Computed nanobody mutants against a transcriptional regulator protein

The target is a transcriptional regulator protein from Hyphomicrobiales, shown here as a sequence that may be one domain of it.

Target: MEHCHVSPKLLDLYRDDKMTFEQLSAFTVSDDYERQEQVWNGLPSWDRHASWIKSSLLTDELPASKGE

Starting nanobody, numbered sequentially along the chain as shown: DVQLVESGGGLVHPGGSLRLSCAASGRTSSLAQMGWFRQAPGKDREFVAAINLSDGTTYYADSVQGRFTISRDNDKNSVYLQMNSLKPEDTAVYYCAAVRIIIRRRIIRFEYYWGRGTQVTVSS

Computed backbone of the complex, before any changes:
């Protein structure tokens, strides 16, 4: 079930061997597909470690609803 | 703008310890995470450890889990990497990194800042 909450664009990268299973699994901490894609695209290729992806996604649990 | 300065690198025998420091200056109060990366000759830069500056949560690469500890000072301007049980494969240039995460109208962007690196050599 862990792959049902990952953006189809990221699933395509996994199928194309451009993403590891560990990286794919890190994205499941968020079910916001746009955020998942923004994190992947925003991180340099040499810095797309699963732990860093996960921490980046989790850093944003208090979004702009707090104001500025 | 953020400037990062690493210190504490050096030469140590296998099984030894080192403590790395990273001092941040400039617009540090809005940084979301700080961390450590390393790069050995001929290899890609790899993640070592990170700390979430808002809640203190720490993250480690599997290769260093249980041996390295990341921490921060109370004013969040410095982070430290305590490196125990060092192995020859830990030999690398260690880079401090800081990340500002900007969220505006549901668009997330990452701004990265890097130190110049400090050499760690584990050798007999």
């Amino acid at each position: 079930m862990e792959h049902c909450h990952v953006s189809p664009k990221l699933l395509d990268l996994y199928r194309d061997d451009k993403m590891t299973f560990e990286q794919l699994s890190a994205f499941t901490v968020s079910d916001d597909y746009e955020r998942q894609e923004q994190v992947w695209n925003g991180l340099p290729s040499w810095d797309r470690h699963a732990s860093w992806i996960k921490s980046s996604l989790l850093t944003d649990e208090l979004p702009a609803s707090k104001g500025e | 703008d953020v400037q990062l300065v690493e210190s504490g690198g050096g030469l140590v025998h296998p099984g030894g310890s080192l403590r790395l420091s990273c001092a941040a200056s400039g617009r540090t109060s809005s940084l979301a995470q700080m961390g450590w990366f390393r790069q050995a000759p001929g290899k890609d830069r790899e993640f070592v450890a990170a700390i979430n500056l808002s809640d203190g949560t720490t993250y480690y690469a599997d290769s260093v889990q249980g041996r390295f500890t990341i921490s921060r000072d109370n004013d969040k301007n410095s982070v430290y990497l305590q490196m125990n049980s060092l192995k020859p494969e830990d030999t690398a240039v260690y880079y401090c990194a800081a990340v500002r995460i900007i969220i505006r109208r549901r668009i997330i962007r990452f701004e990265y800042y890097w130190g110049r690196g400090t050499q760690v050599t584990v050798s007999s």

All structures and binding effects described here are computational predictions; no experimental measurement was used.

1. The first mutant changes three CDR3 residues of the starting design, which serves as the reference: Val99 to Ile, Ile107 to Phe and Tyr112 to Ile. Predicted affinity falls sharply, and the reference is kept. In the reference, Tyr112 lies against the target's Leu43, Pro44, Asp47 and Trp52 and hydrogen-bonds to Asp47 and Trp52, Val99 packs against Trp52, and Ile107 only grazes Gln38. The mutant is not placed confidently, so its new contacts cannot be read. Isoleucine cannot form the side-chain hydrogen bonds of tyrosine, which may contribute, but the three mutations are not separated.

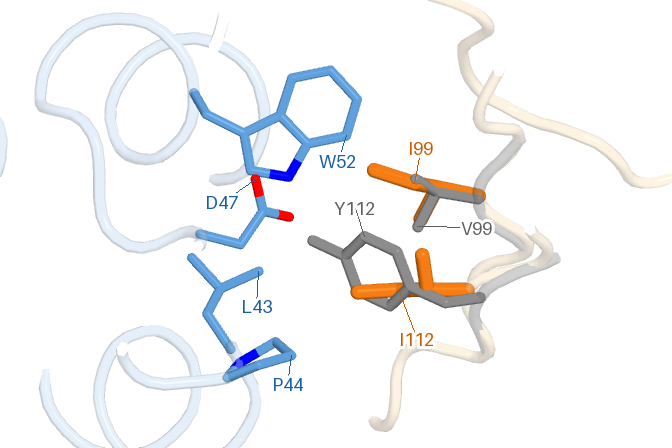
Val99 to Ile and Tyr112 to Ile, laid onto the earlier design's pose, with the old side chains in gray, the new ones in orange and target residues Leu43, Pro44, Asp47 and Trp52 in blue. Here and below, any dashes link polar atoms that lie close in one sampled model; some don't hold up in repeat predictions, and the text doesn't count them.

2. The second mutant combines Arg106 to Phe, Ile107 to Gln and Ile108 to Arg, again in CDR3. It is expected to be a weaker binder, and the reference stands. Arg106 forms salt bridges with the target's Asp32 and Glu34, and its backbone hydrogen-bonds to Gln38. Ile108 packs on Gln38 and also bonds to it through the backbone. No reliable arrangement of the new side chains emerges. Phenylalanine carries no charge to pair with the two acids, a likely part of the loss, although the other mutations may share in it.

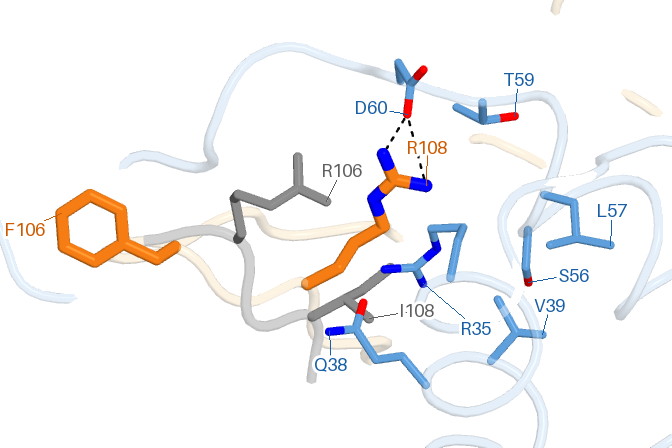
Arg106 to Phe and Ile108 to Arg, with target residues Arg35, Gln38, Val39, Ser56, Leu57, Thr59 and Asp60.

3. A single mutation, Ile108 to Gly, makes the third mutant. Computed binding goes down by a large margin, so isoleucine is retained. Its side chain rests on the target's Gln38, while its backbone hydrogen-bonds to the same residue. The glycine version has no dependable pose. Because glycine has no side chain, the packing on Gln38 must disappear, and this is the simplest inferred reason. Here the loss belongs to position 108 alone.

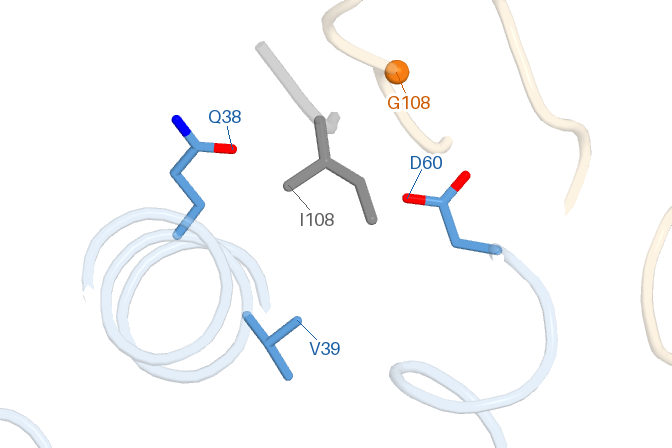
Ile108 to Gly, laid onto the earlier design's pose, with target residues Gln38, Val39 and Asp60.

4. The next mutant joins Ala50 to Lys in CDR2 with Ile107 to Leu and Tyr112 to Arg in CDR3. Predicted affinity is much lower than that of the reference, which remains unchanged. Ala50 sits against the target's Trp52, and Tyr112 spans Leu43, Pro44, Asp47 and Trp52 with hydrogen bonds to the last two. The model gives no trustworthy contacts for the replacements. Arginine has the charge to attract Asp47 but not the aromatic ring of tyrosine, which may matter beside Pro44 and Trp52. The separate effects of the three mutations remain unknown.

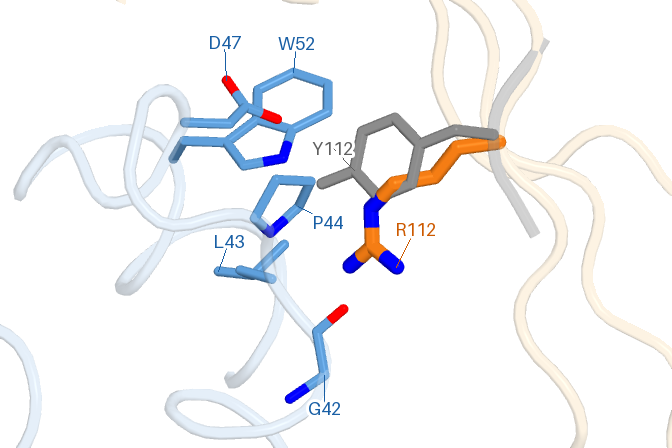
Tyr112 to Arg, laid onto the earlier design's pose, with target residues Gly42, Leu43, Pro44, Asp47 and Trp52.

5. Gln33 to Ser in CDR1 is paired with Ile101 to Leu in CDR3. The pair is expected to be a far weaker binder, and neither mutation is carried forward. In the reference, Gln33 packs on and hydrogen-bonds to the target's Ser55, whereas Ile101 makes only marginal contact with Ser56 and Thr59. The mutant's own contacts are uncertain. Serine is shorter than glutamine and may fail to reach Ser55, but this modest change does not readily explain so large a drop.

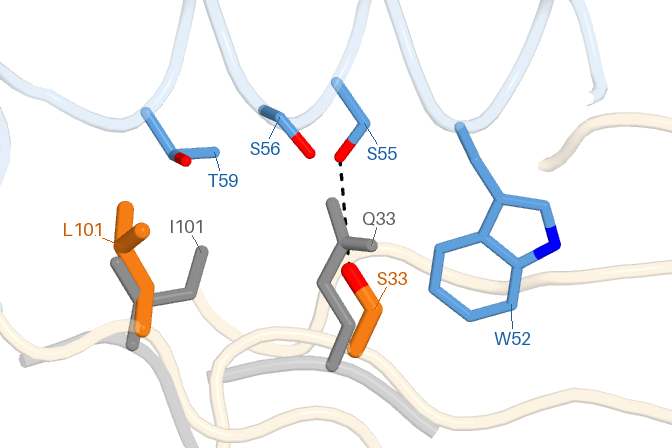
Gln33 to Ser and Ile101 to Leu, with target residues Trp52, Ser55, Ser56 and Thr59.

6. Two serines become arginines in this mutant: Ser30 to Arg in CDR1 and Ser54 to Arg in CDR2. Predicted affinity rises sharply, and both mutations enter the new reference. Neither serine has a steady contact with the target. Arg54 now hydrogen-bonds through its side chain to Ser55, at both backbone and side chain, and to Thr59, while Arg30 lightly brushes Leu62. The long, polar arginine at 54 plausibly reaches groups that serine could not. The contacts favor Arg54 as the main contributor, but the two mutations are not tested apart.

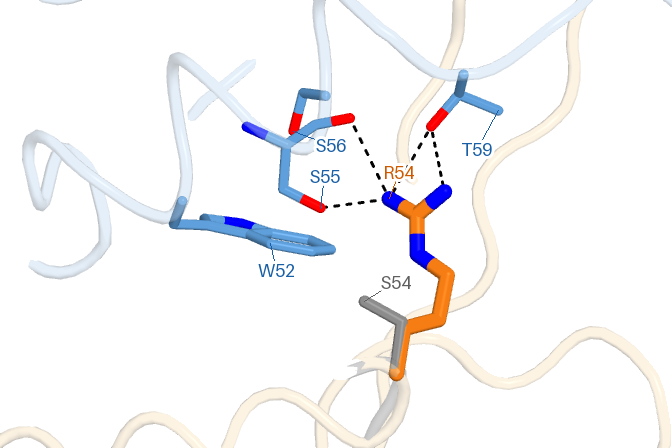
Ser54 to Arg, with the old binder laid onto the new pose and target residues Trp52, Ser55, Ser56 and Thr59.

7. The seventh mutant alters neighboring CDR3 residues, Arg104 to Leu and Arg105 to Gly. Computed binding goes down steeply against the new reference, which keeps both arginines. Arg104 has slight contact with the target's Glu61, and Arg105 hydrogen-bonds to Glu61 through its backbone. Where the mutated loop would settle is unclear. The mutant removes two positive charges near an acidic residue, a possible reason for the loss, yet it does not show which arginine matters more.

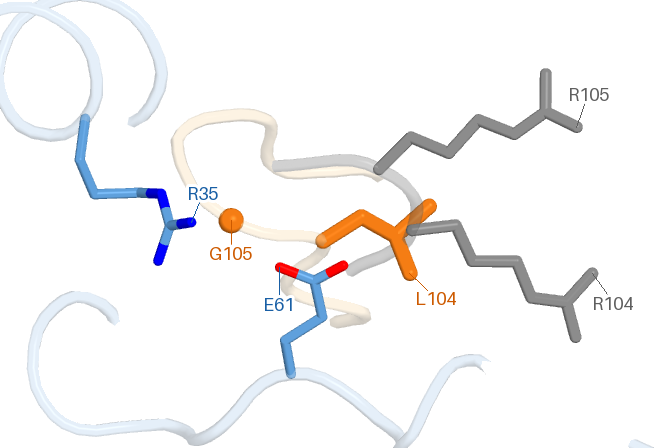
Arg104 to Leu and Arg105 to Gly, laid onto the earlier design's pose, with target residues Arg35 and Glu61.

8. Arg30 to Ser, which restores the original CDR1 residue, is combined with Arg104 to Ser in CDR3. The result is predicted to bind much more weakly, so both arginines stay. Their contacts in the reference are slight: Arg30 with the target's Leu62, and Arg104 with Glu61. The serine mutant lacks a confident placement. Loss of positive charge near Glu61 may contribute, but such light contacts do not account for the size of the fall. Nor can it be assigned to Arg30 alone.

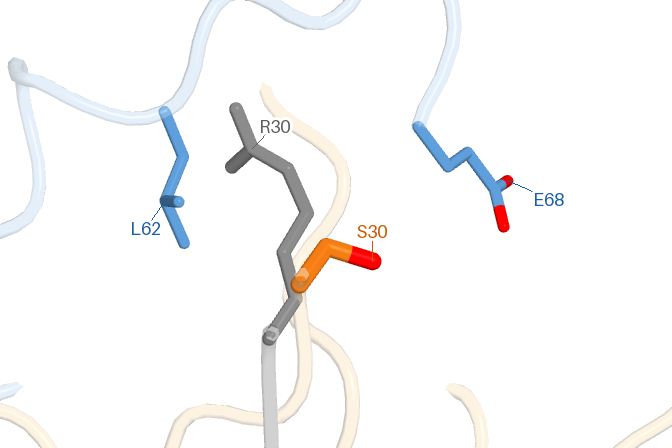
Arg30 to Ser, with target residues Leu62 and Glu68.

9. Three mutations come together here: Gln33 to Lys in CDR1, with Val99 to Thr and Ile103 to Val in CDR3. Predicted affinity increases, and all three are carried forward. In the current reference, Gln33 hydrogen-bonds to the target's Asp47 and packs on Trp52. Lys33 keeps the packing and forms a salt bridge with Asp47. Thr99 touches Asp47 and Trp52 only lightly, where valine had packed on Trp52. Val103 gives up Asp60 but retains Thr59 and Glu61, and its backbone gains a hydrogen bond with the backbone of Leu62. The opposite charges of Lys33 and Asp47 offer a reasonable explanation, though the gain belongs to the set.

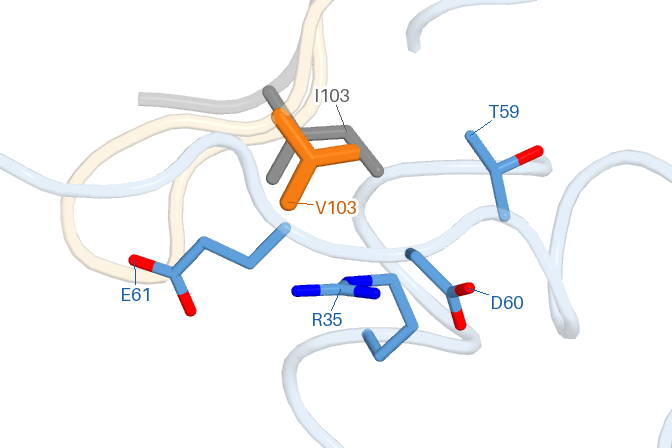
Ile103 to Val, with target residues Arg35, Thr59, Asp60 and Glu61.

10. Ile101 to Val, in CDR3, is tested alone. Predicted affinity is essentially unchanged, and the reference keeps isoleucine. Ile101 packs on the target's Trp52, Ser56 and Thr59; valine holds on to Trp52 and Thr59 but loses Ser56. Both side chains are nonpolar and branched, which probably explains why the slightly smaller one serves about as well.

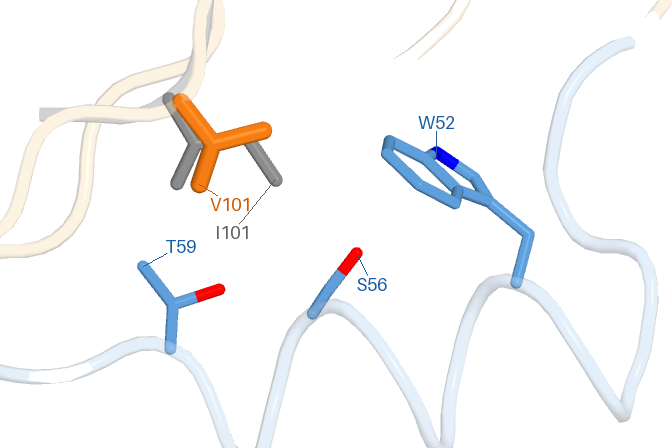
Ile101 to Val, with target residues Trp52, Ser56 and Thr59.

11. In CDR2, Tyr59 to Phe removes a single hydroxyl group. Computed binding stays level, and tyrosine remains in the reference. Both residues pack on the target's His49 and Ser51. The hydroxyl has no hydrogen bond to the target in the model, so its removal would be expected to cost little. The aromatic ring appears to supply the useful contact.

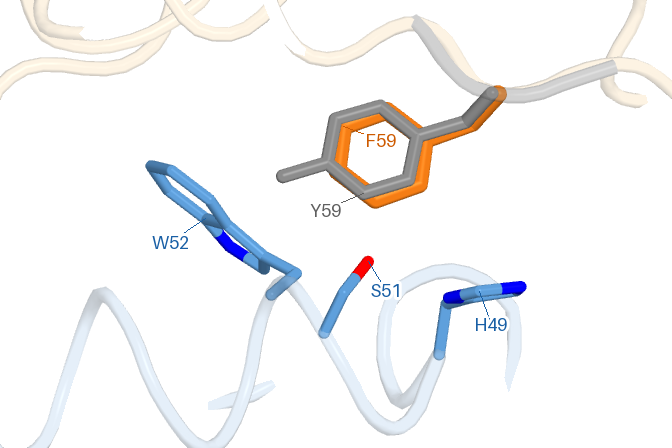
Tyr59 to Phe, with target residues His49, Ser51 and Trp52.

12. This CDR3 mutant contains Thr99 to Asn, Arg106 to Leu and Phe110 to Tyr. It is expected to be a far weaker binder, and none of the three is adopted. Arg106 holds salt bridges with the target's Asp32 and Glu34, plus backbone hydrogen bonds to Gln38 and Glu61. Phe110 fills a space lined by Val39, Gly42, Leu43 and Ser56, while Thr99 makes light contact with Asp47 and Trp52. The replacements have no well-defined pose. Leucine cannot replace arginine's charge, a probable factor, but the contributions of the other two remain open.

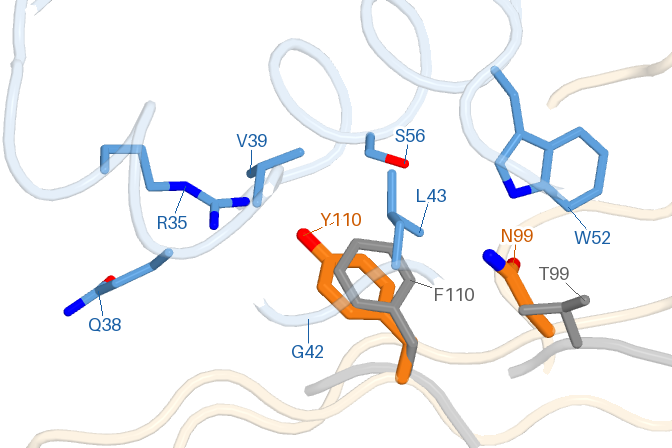
Thr99 to Asn and Phe110 to Tyr, with target residues Arg35, Gln38, Val39, Gly42, Leu43, Trp52 and Ser56.

13. Asn52 to Ile is a single mutation in CDR2. Predicted affinity is higher, and Ile52 joins the reference. Asn52 hydrogen-bonds to the target's Ser55. Isoleucine gives up that bond but packs on Ser51, Trp52 and Ser55. Elsewhere on the binder, Phe110 now packs on Trp52 and Tyr112 gains a hydrogen bond to it. A nonpolar side chain probably suits the broad aromatic surface of Trp52 better than a polar one.

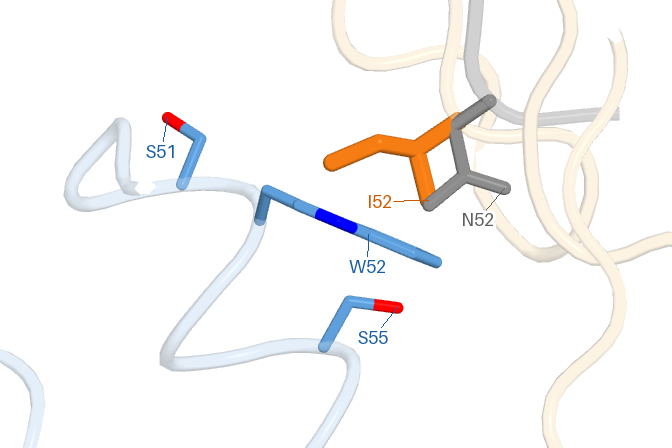
Asn52 to Ile, with target residues Ser51, Trp52 and Ser55.

14. Phe110 to Trp enlarges one aromatic side chain in CDR3. Computed binding drops heavily, and phenylalanine is kept. In the reference, Phe110 is surrounded by the target's Val39, Gly42, Leu43, Trp52 and Ser56. The tryptophan mutant cannot be positioned with confidence. As tryptophan is also aromatic and largely nonpolar, its greater size is the likeliest problem. No other mutation is present to share the effect.

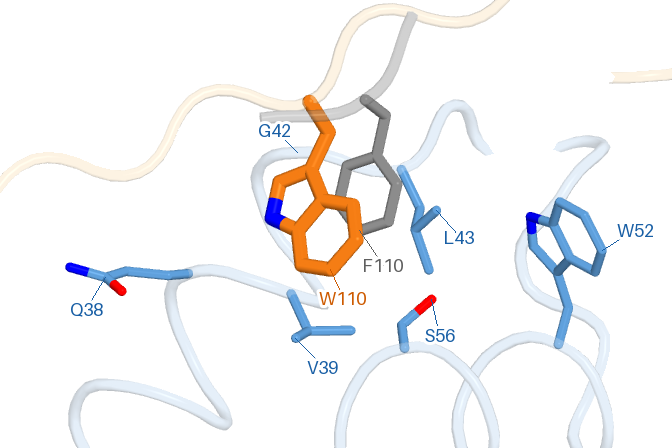
Phe110 to Trp, with target residues Gln38, Val39, Gly42, Leu43, Trp52 and Ser56.

15. Lys33 to Ser in CDR1 accompanies Tyr59 to Lys in CDR2. Predicted affinity falls by a wide margin, and the reference is unaltered. Lys33 provides a salt bridge to the target's Asp47 and packing on Trp52; Ser33 has no steady contact. Tyr59 packs on His49, Ser51 and Trp52, of which Lys59 keeps only His49. Phe110 also loses Trp52, and Tyr112 loses Trp46 and its hydrogen bond to Asp47, gaining one to the backbone of Gly42. Loss of the charge pair with Asp47 probably contributes, alongside the loss of the ring at 59.

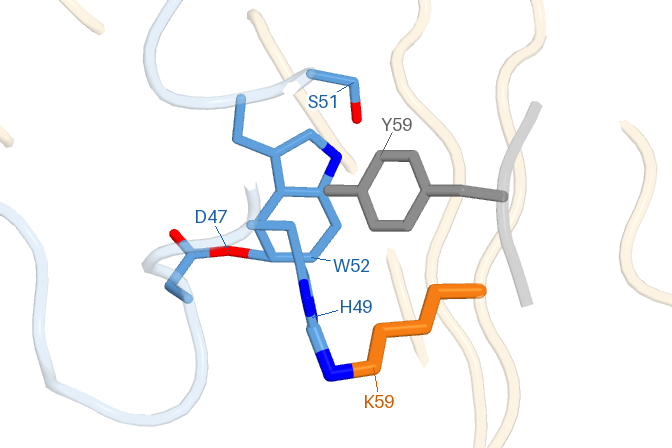
Tyr59 to Lys, with target residues Asp47, His49, Ser51 and Trp52.

16. Arg105 to Lys, Ile108 to Phe and Tyr112 to Met are combined in CDR3. The mutant is predicted to be a much weaker binder, and the reference retains all three original residues. Arg105 hydrogen-bonds to the target's Glu61 through its backbone. Ile108 packs on Arg35 and Gln38, with a backbone hydrogen bond to the latter. Tyr112 packs on Pro44, Trp46 and Asp47 and hydrogen-bonds to Asp47 and Trp52. The new contacts are unresolved. Methionine lacks tyrosine's hydroxyl and ring, a plausible weakness, but the mutations cannot be judged individually.

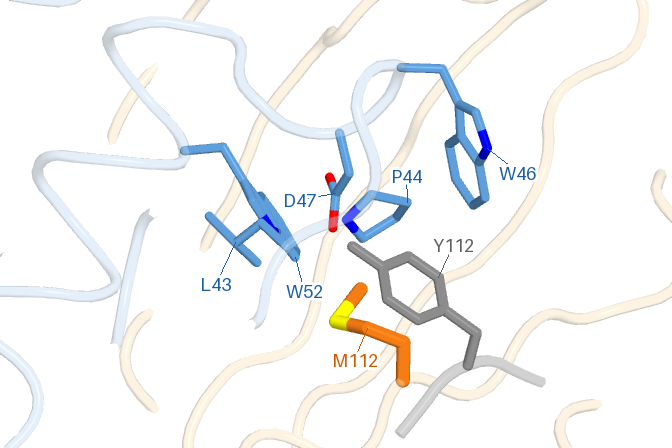
Tyr112 to Met, with target residues Leu43, Pro44, Trp46, Asp47 and Trp52.

17. Ala32 to Tyr places a large aromatic residue in CDR1. Predicted affinity decreases greatly, and alanine stays. Ala32 packs on the target's Trp52; Tyr32 does so too and adds Thr59. At the same time, Tyr112 loses its hydrogen bond to Trp52. The bulk of tyrosine may disturb neighboring contacts, but the visible changes do not fully explain so large a fall.

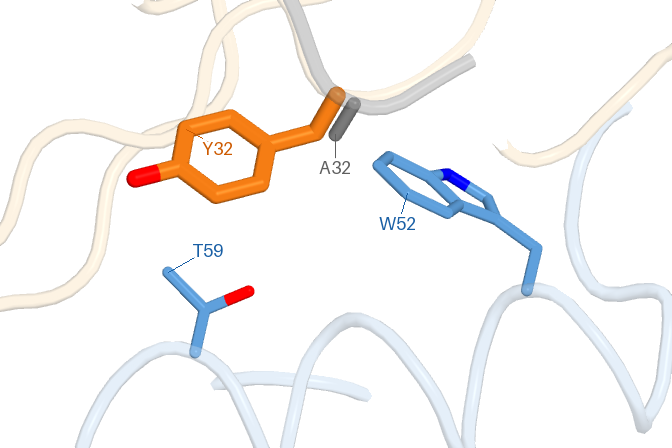
Ala32 to Tyr, with target residues Trp52 and Thr59.

The best design overall is the mutant from paragraph 13. It carries Ser30 to Arg, Gln33 to Lys, Asn52 to Ile, Ser54 to Arg, Val99 to Thr and Ile103 to Val, and its predicted affinity is far higher than that of the starting nanobody.

Final nanobody: DVQLVESGGGLVHPGGSLRLSCAASGRTSRLAKMGWFRQAPGKDREFVAAIILRDGTTYYADSVQGRFTISRDNDKNSVYLQMNSLKPEDTAVYYCAATRIIVRRRIIRFEYYWGRGTQVTVSS

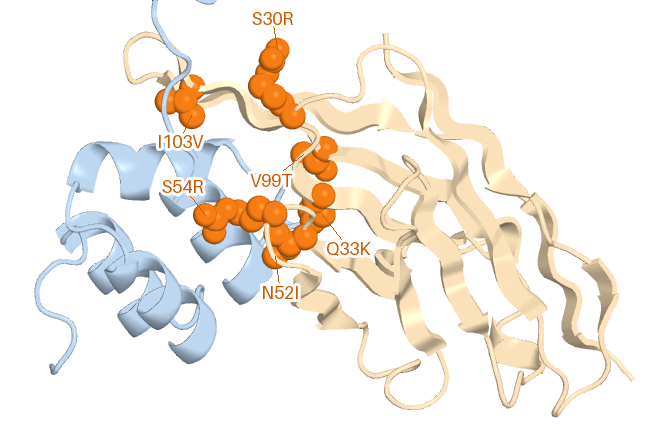
The whole final complex, with the target in pale blue, the binder in pale orange and the side chains that differ from the start shown as orange spheres.

For this target, the predictions favor a binder that surrounds Trp52 with nonpolar and aromatic side chains and meets the nearby acids with positive charge. At position 52, isoleucine is preferred to asparagine, a result isolated by a single mutation. Position 59 favors an aromatic ring, with tyrosine and phenylalanine about equal. Position 101 accepts isoleucine or valine. Alanine suits position 32, where tyrosine alone is strongly disfavored.

In CDR3, single mutations support Phe110 over the larger tryptophan and Ile108 over glycine. Tyr112 combines ring packing with hydrogen bonds to Asp47 and Trp52; isoleucine, arginine and methionine all appear there in weaker predicted mutants, though always with other mutations. Arg106 pairs with Asp32 and Glu34, and both mutants that replace it with an uncharged residue fare worse, again in combination. Lys33 is favored for its salt bridge with Asp47, with the same caution about combined mutations.

The arginines at 30 and 54 bring a large predicted gain together, but their shares are unresolved. In the final model Arg30 lies near the like-charged Lys66, and Arg54 has no firm contact, so the reason for their benefit remains uncertain. Arg104 and Arg105 are also best left in place on present evidence, although neither is tested alone. The predictions therefore advise against removing positive charge near the target's acids, hollowing out or overfilling the CDR3 contacts, and adding bulk at position 32.